# Substitutions in a minibinder against a Segatella oulorum DUF4348 protein

The target was a DUF4348 domain-containing protein from Segatella oulorum, possibly a single domain of it. Its site combined a helical surface bearing charged and aromatic residues with neighboring loops and the C-terminus.

Target sequence: MRFYFIWVCFTLFFACSENRQPIQKNIRKKTEVPNHSNMLQDESFKVFVKKFHSDKHFMESRIAKIVTGFNSDDHIVDDTITGAYKWDKQDIIFYMREVNDAYKSIKYIKKYTMLSAKEQEEYIYIPDSGCFYKCIFQFNEKWYLIGFIVNRL

Starting design, a helical minibinder of 94 residues: DKKRRIKRIKKILKRFRKVLRKLARSGKLPDEHFSRKVNGRSYAEKQFLLAEFFAKGDFKKAYDVLADMFELFKDYDPELEELYDELKKERDEL

All structures and outcomes described here were computed, and none was measured. Each candidate was built on the running best and compared with it.

## 1. D31->W

D31->W was evaluated for its effect on predicted binding, and the call was neutral. In binder helix 2, aspartate had formed salt bridges with target K56 and R97. Tryptophan lay against both and also reached M59 and I93, so added packing may have offset the lost charge pairing. D31 was retained.

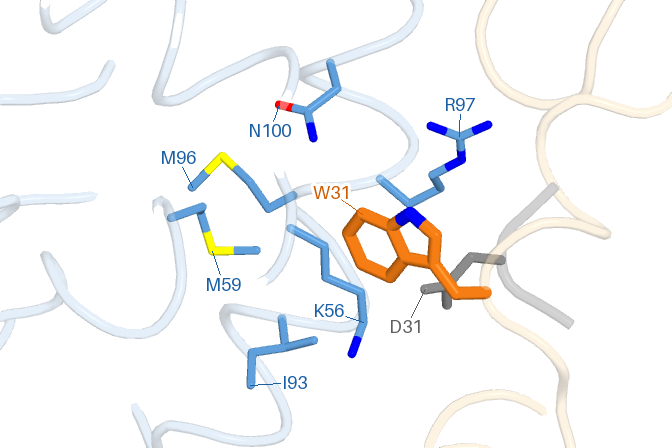
D31->W, with the old side chain in gray, the new one in orange, and target residues including K56, M59, I93 and R97 in blue. Only one of the repeated predictions is pictured each time, with dashes for its possible hydrogen bonds; the text counts only contacts that most of the models share.

## 2. K14->N + G40->W + A44->K + Q47->D

As a result of K14->N + G40->W + A44->K + Q47->D, much predicted affinity was lost. Binder N14 gained hydrogen bonds to the target backbone at D73 and H75, but W40, K44 and D47 only grazed the target. The hydrogen bonds from binder Q47 to target E98 and R152 disappeared, and the binder shifted. No single cause was isolated, and the set was discarded.

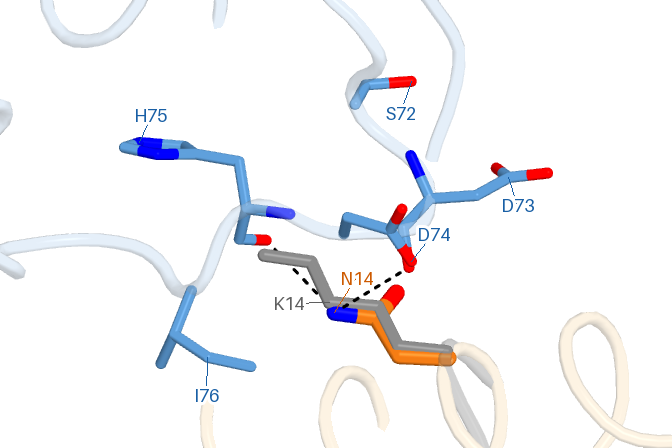
K14->N beside target S72 through I76, with the old binder overlaid on the new pose.

## 3. R21->L + D31->G + F48->T + A51->T

Predicted affinity after R21->L + D31->G + F48->T + A51->T was reduced. Binder R21 had formed salt bridges with target D74 and D91, and D31 with target K56 and R97; neither replacement could do so. In a shifted pose, T48 hydrogen-bonded to target Y108 and T51 took over contacts with I126 and C131. These gains apparently fell short, and the starting design was kept.

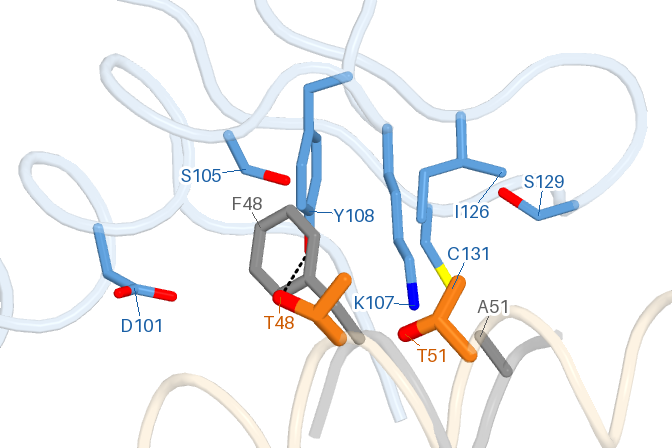
F48->T + A51->T near target K107, Y108, I126 and C131, with the old binder overlaid on the new pose.

## 4. L20->R

L20->R was assessed for its effect on modelled binding, and the call was strongly unfavorable. Both side chains reached from binder helix 1 to target F94, but with arginine, contacts elsewhere with target R97, E98 and D101 were lost. A charged group was probably a poor substitute for leucine against this aromatic surface. L20 was retained.

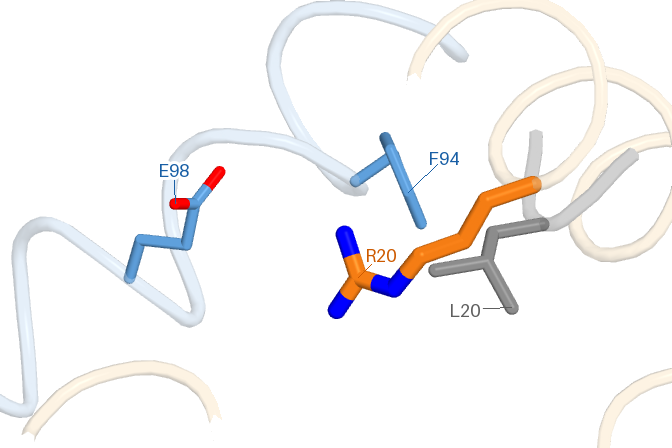
L20->R beside target F94 and E98.

## 5. A44->L

As a result of A44->L, predicted affinity was gained. In binder helix 3, alanine had touched target E98 and made a backbone hydrogen bond to Y108, whereas leucine lay across R97, E98 and D101. A medium-sized aliphatic group may have suited the carbon portions of these charged side chains. Binder S42 and Y43 lost their contacts, but a potentially repulsive approach of binder R41 to target K107 also disappeared. This candidate became the running best.

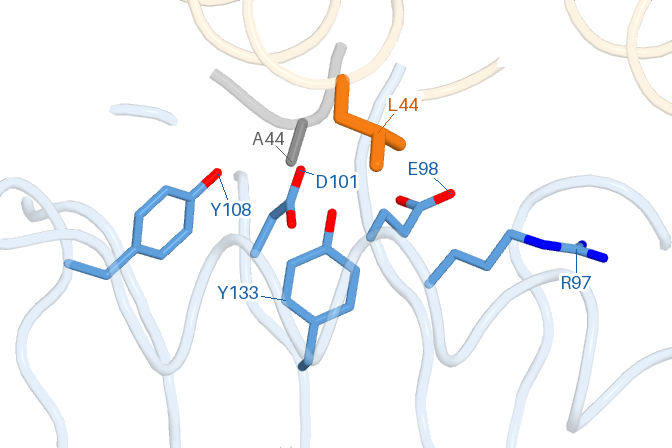
A44->L among target R97, E98, D101 and Y108.

## 6. R17->G + R21->L + F34->Q + Q47->H

Expected affinity after R17->G + R21->L + F34->Q + Q47->H was sharply reduced. The binder arginines had paired with target D73, D74 and D91, F34 had rested on target F94 and R97, and Q47 had hydrogen-bonded to target E98. The variant could not be placed reliably, leaving its contacts unknown, and it was dropped.

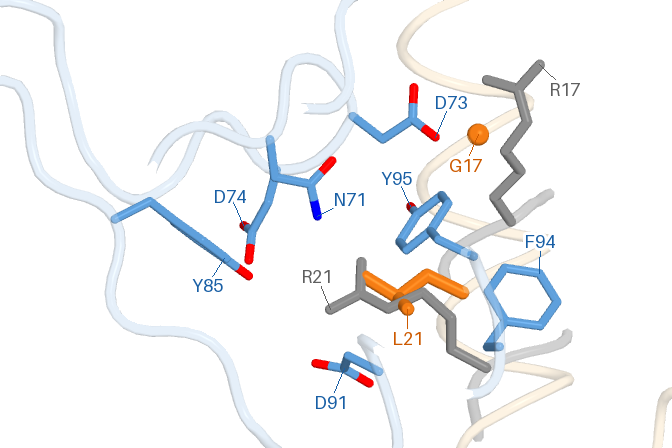
R17->G + R21->L with target D73, D74, D91, F94 and Y95.

## 7. R17->Y + L44->D + F48->I + L50->A

R17->Y + L44->D + F48->I + L50->A was evaluated for predicted binding, and the call was strongly unfavorable. Binder Y17 still touched target D73 but without a salt bridge, and A50 no longer held target L153. I48 stayed against target Y108, while D44 brought a negative charge close to target D101. The pose moved, and poorer charge matching plausibly contributed to the loss. None of these substitutions was kept.

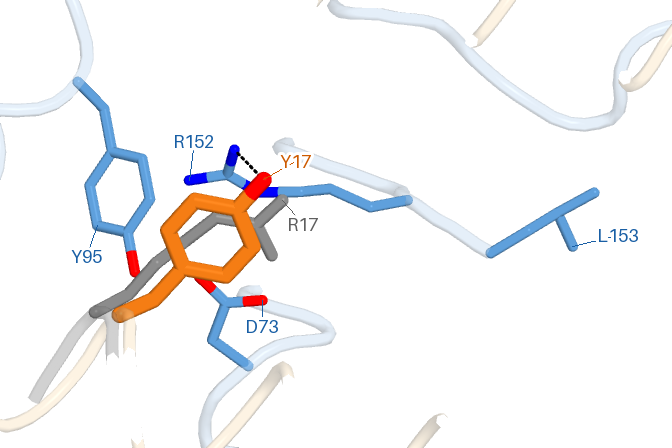
R17->Y near target D73, Y95, R152 and L153.

## 8. A24->W

As a result of A24->W, predicted affinity was neither gained nor lost. In binder helix 1, alanine had only brushed target F94, whereas tryptophan covered Q90, I93, F94 and R97. Binder L20 lost its own contact with F94, suggesting that the ring partly replaced existing packing. A24 was retained.

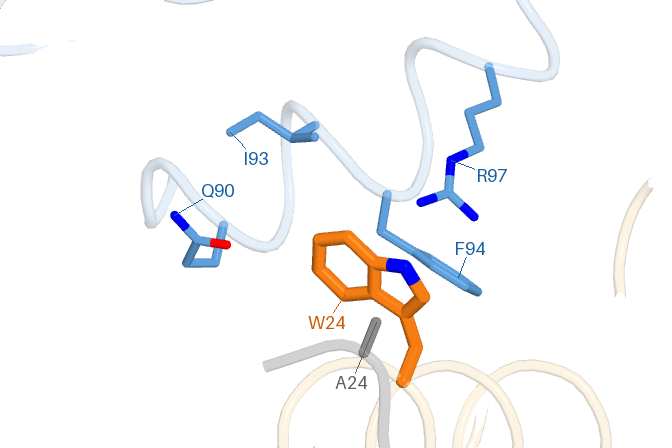
A24->W with target Q90, I93, F94 and R97.

## 9. R17->L + D31->H + F34->W + L50->Q

Computed affinity after R17->L + D31->H + F34->W + L50->Q was greatly reduced. The set removed the binder charges that had paired with target D73, K56 and R97, and altered side chains resting on target F94 and L153. No dependable pose emerged to show which change mattered, and the running best stood.

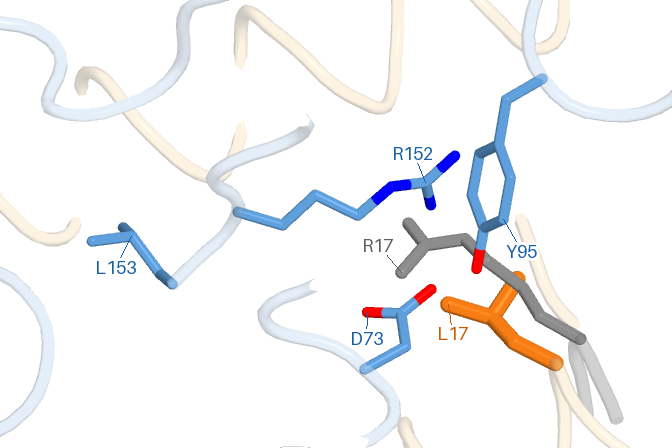
R17->L with target D73, Y95, R152 and L153.

## 10. I6->T + K10->R + L29->F + L44->F

I6->T + K10->R + L29->F + L44->F was assessed for predicted binding, and the call was neutral. Binder positions 6 and 29 made little or no target contact before or after. R10 touched target L153 as lysine had, and F44 covered target R97, E98 and D101 as leucine had. The interface was largely preserved, and the set was not adopted.

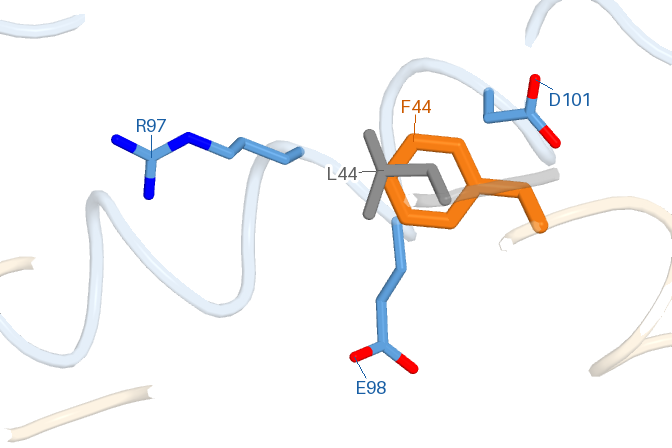
L44->F beside target R97, E98 and D101.

## 11. K18->R + R25->K + E45->R + A51->D

As a result of K18->R + R25->K + E45->R + A51->D, predicted affinity was gained. In binder helix 1, K18 had lacked a stable contact, whereas R18 formed a salt bridge with target D74 and a hydrogen bond to the backbone of D73. In helix 3, D51 paired with target R152 and touched C131, where alanine had only skimmed L153. K25 preserved the bridges to target D88 and D91, and R45 sat near the like-charged target K107.

The new charge pairs were a plausible source of the gain, although no substitution was tested alone. The whole set entered the running best.

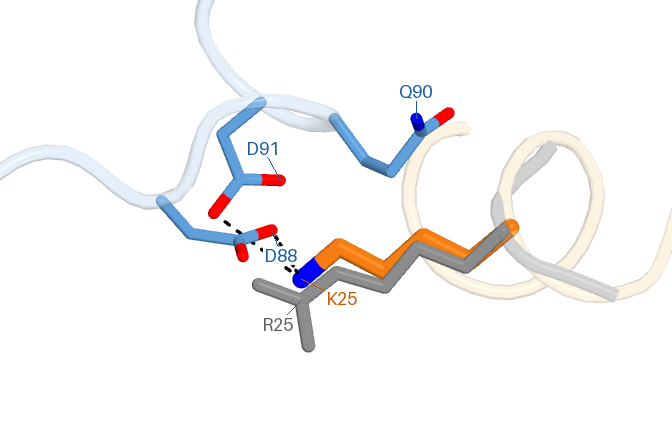
R25->K with target D88, Q90 and D91.

## 12. K56->A

Predicted affinity after binder K56->A was sharply reduced. This helix 3 lysine had made no persistent target contact, yet the variant could not be positioned with confidence. The contacts did not explain the result, and the lysine was retained.

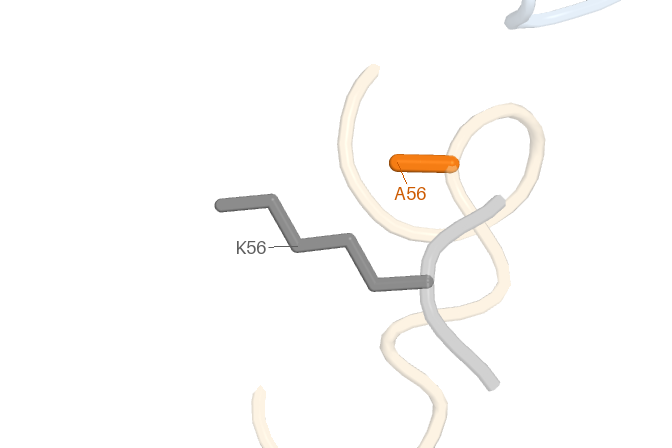
Binder K56->A, with the variant overlaid on the earlier pose and no target residue near enough to draw.

## 13. L44->A

L44->A was evaluated for its effect on modelled binding, and the call was unfavorable. Binder L44 had contacted target E98 and D101, whereas alanine reached only D101. The reversal agreed with candidate 5 and indicated that leucine still contributed in the new background, so it was kept.

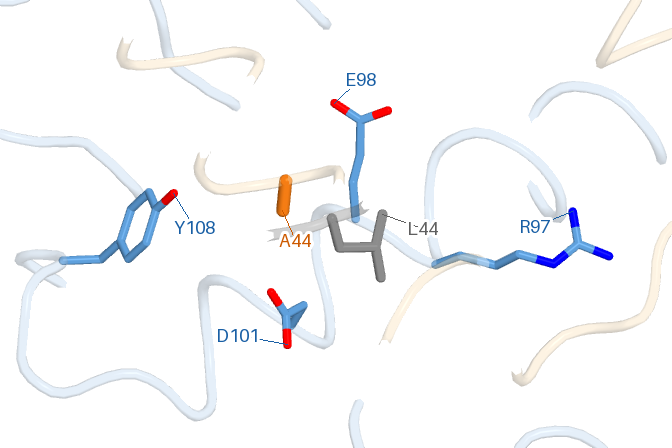
L44->A among target R97, E98, D101 and Y108.

## 14. K14->R

As a result of K14->R, expected affinity was neither gained nor lost. In binder helix 1, either residue hydrogen-bonded to the backbone of target S72 and lay against D73, consistent with a conservative exchange. Binder Q47 lost its packing against target R152 at no evident cost. K14 was retained.

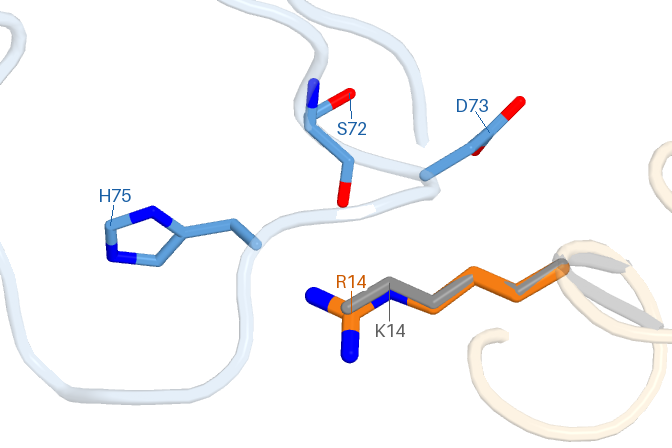
K14->R beside target S72, D73 and H75.

## 15. R17->V + L29->R + E52->N + F54->I

Predicted affinity after R17->V + L29->R + E52->N + F54->I was greatly reduced. Binder R17 had linked target D73 and the backbone of L153, and F54 had rested on that same leucine, while L29 and E52 had been marginal. The changes at 17 and 54 were therefore the likelier causes, but no reliable pose was available to support this. The set was discarded.

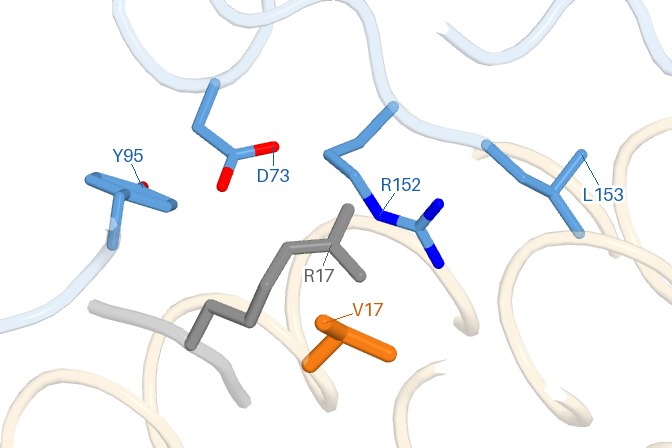
R17->V near target D73, R152 and L153, with the variant overlaid on the earlier pose.

## 16. D51->N

D51->N was assessed for predicted binding, and the call was neutral. Binder N51 gave up the salt bridge to target R152, but lay against R152 and C131 and hydrogen-bonded to Y108. A negative charge thus seemed dispensable here when another polar contact replaced it. D51 was retained.

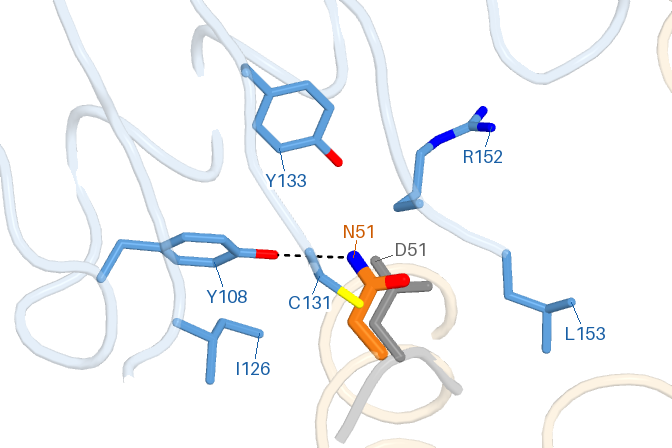
D51->N near target Y108, C131 and R152, with the old binder overlaid on the new pose.

## 17. I6->N + L13->F + A24->G + L44->Y

As a result of I6->N + L13->F + A24->G + L44->Y, much predicted affinity was lost. Binder Y44 covered target R97, E98 and D101, and N6 and G24 made no lasting contact. F13 lost leucine's packing against target L153, while binder R17 lost its hydrogen bond to that residue and its packing against target D73. Disturbance of helix 1 may have contributed, and the set was dropped.

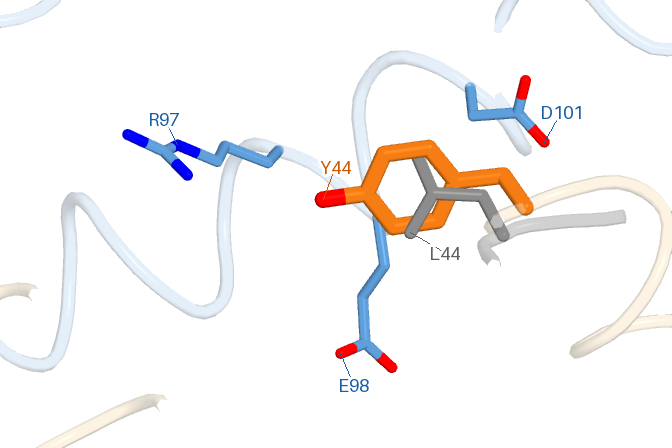
L44->Y beside target R97, E98 and D101.

## 18. L44->F

Computed affinity after L44->F alone was sharply reduced. Unlike leucine on target E98 and D101, phenylalanine found no stable contact. The binder shifted, breaking the salt bridges from D31 to target K56 and from D51 to target R152. Since F44 had been tolerated in candidate 10, its effect apparently depended on the surrounding sequence. L44 was retained.

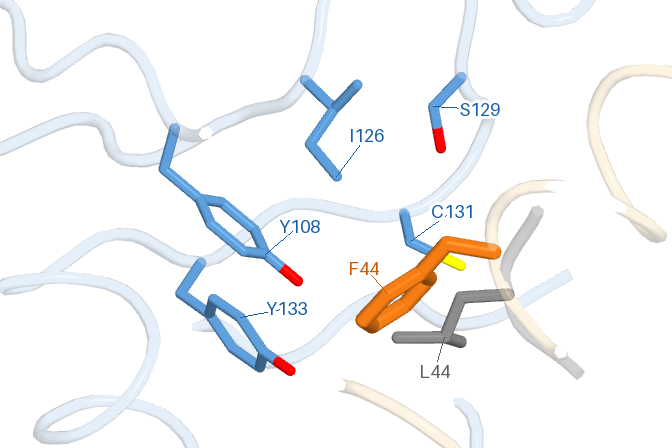
L44->F with target Y108, I126, C131 and Y133, the old binder overlaid on the new pose.

## The best design and what the target favored

Candidate 11 was the best overall. It carried K18->R + R25->K + A44->L + E45->R + A51->D and was predicted to bind far better than the starting design, with a confidently modelled interface.

Final sequence: DKKRRIKRIKKILKRFRRVLRKLAKSGKLPDEHFSRKVNGRSYLRKQFLLDEFFAKGDFKKAYDVLADMFELFKDYDPELEELYDELKKERDEL

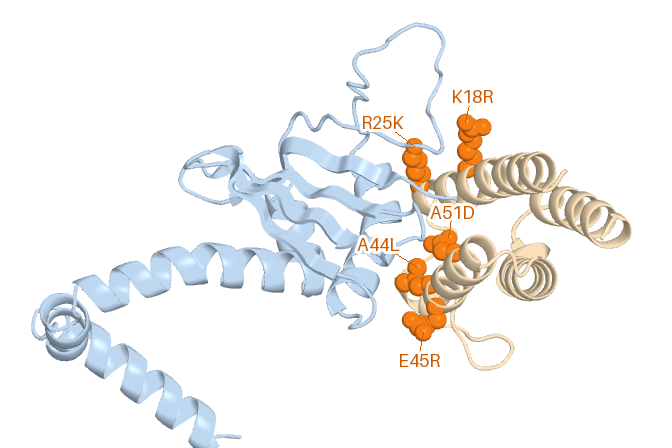
The final complex, with the target in pale blue, the binder in pale orange, and side chains differing from the start as orange spheres.

The predictions favored a basic face on binder helix 1, with R17, R18, R21 and K25 pairing with target D73, D74, D88 and D91, and either lysine or arginine at position 14. Every candidate lacking R17 fared far worse, although each also carried other substitutions. Nonpolar packing accompanied these charges: binder L20 and F34 met target F94, and binder L13, L50 and F54 met target L153.

On helix 3, leucine at 44 was the best-supported improvement. The favored design also placed Q47 in a hydrogen bond with target E98 and F48 against target Y108 and I126, and either aspartate or asparagine served at 51 beside target R152.

The predictions argued against arginine at binder position 20, alanine at 44 and, for unexplained reasons, alanine at 56. Aromatic residues at 44 were unreliable, and charged ones appeared there only in unfavorable combinations. Tryptophan at 24 or 31 widened the contact without improving predicted binding.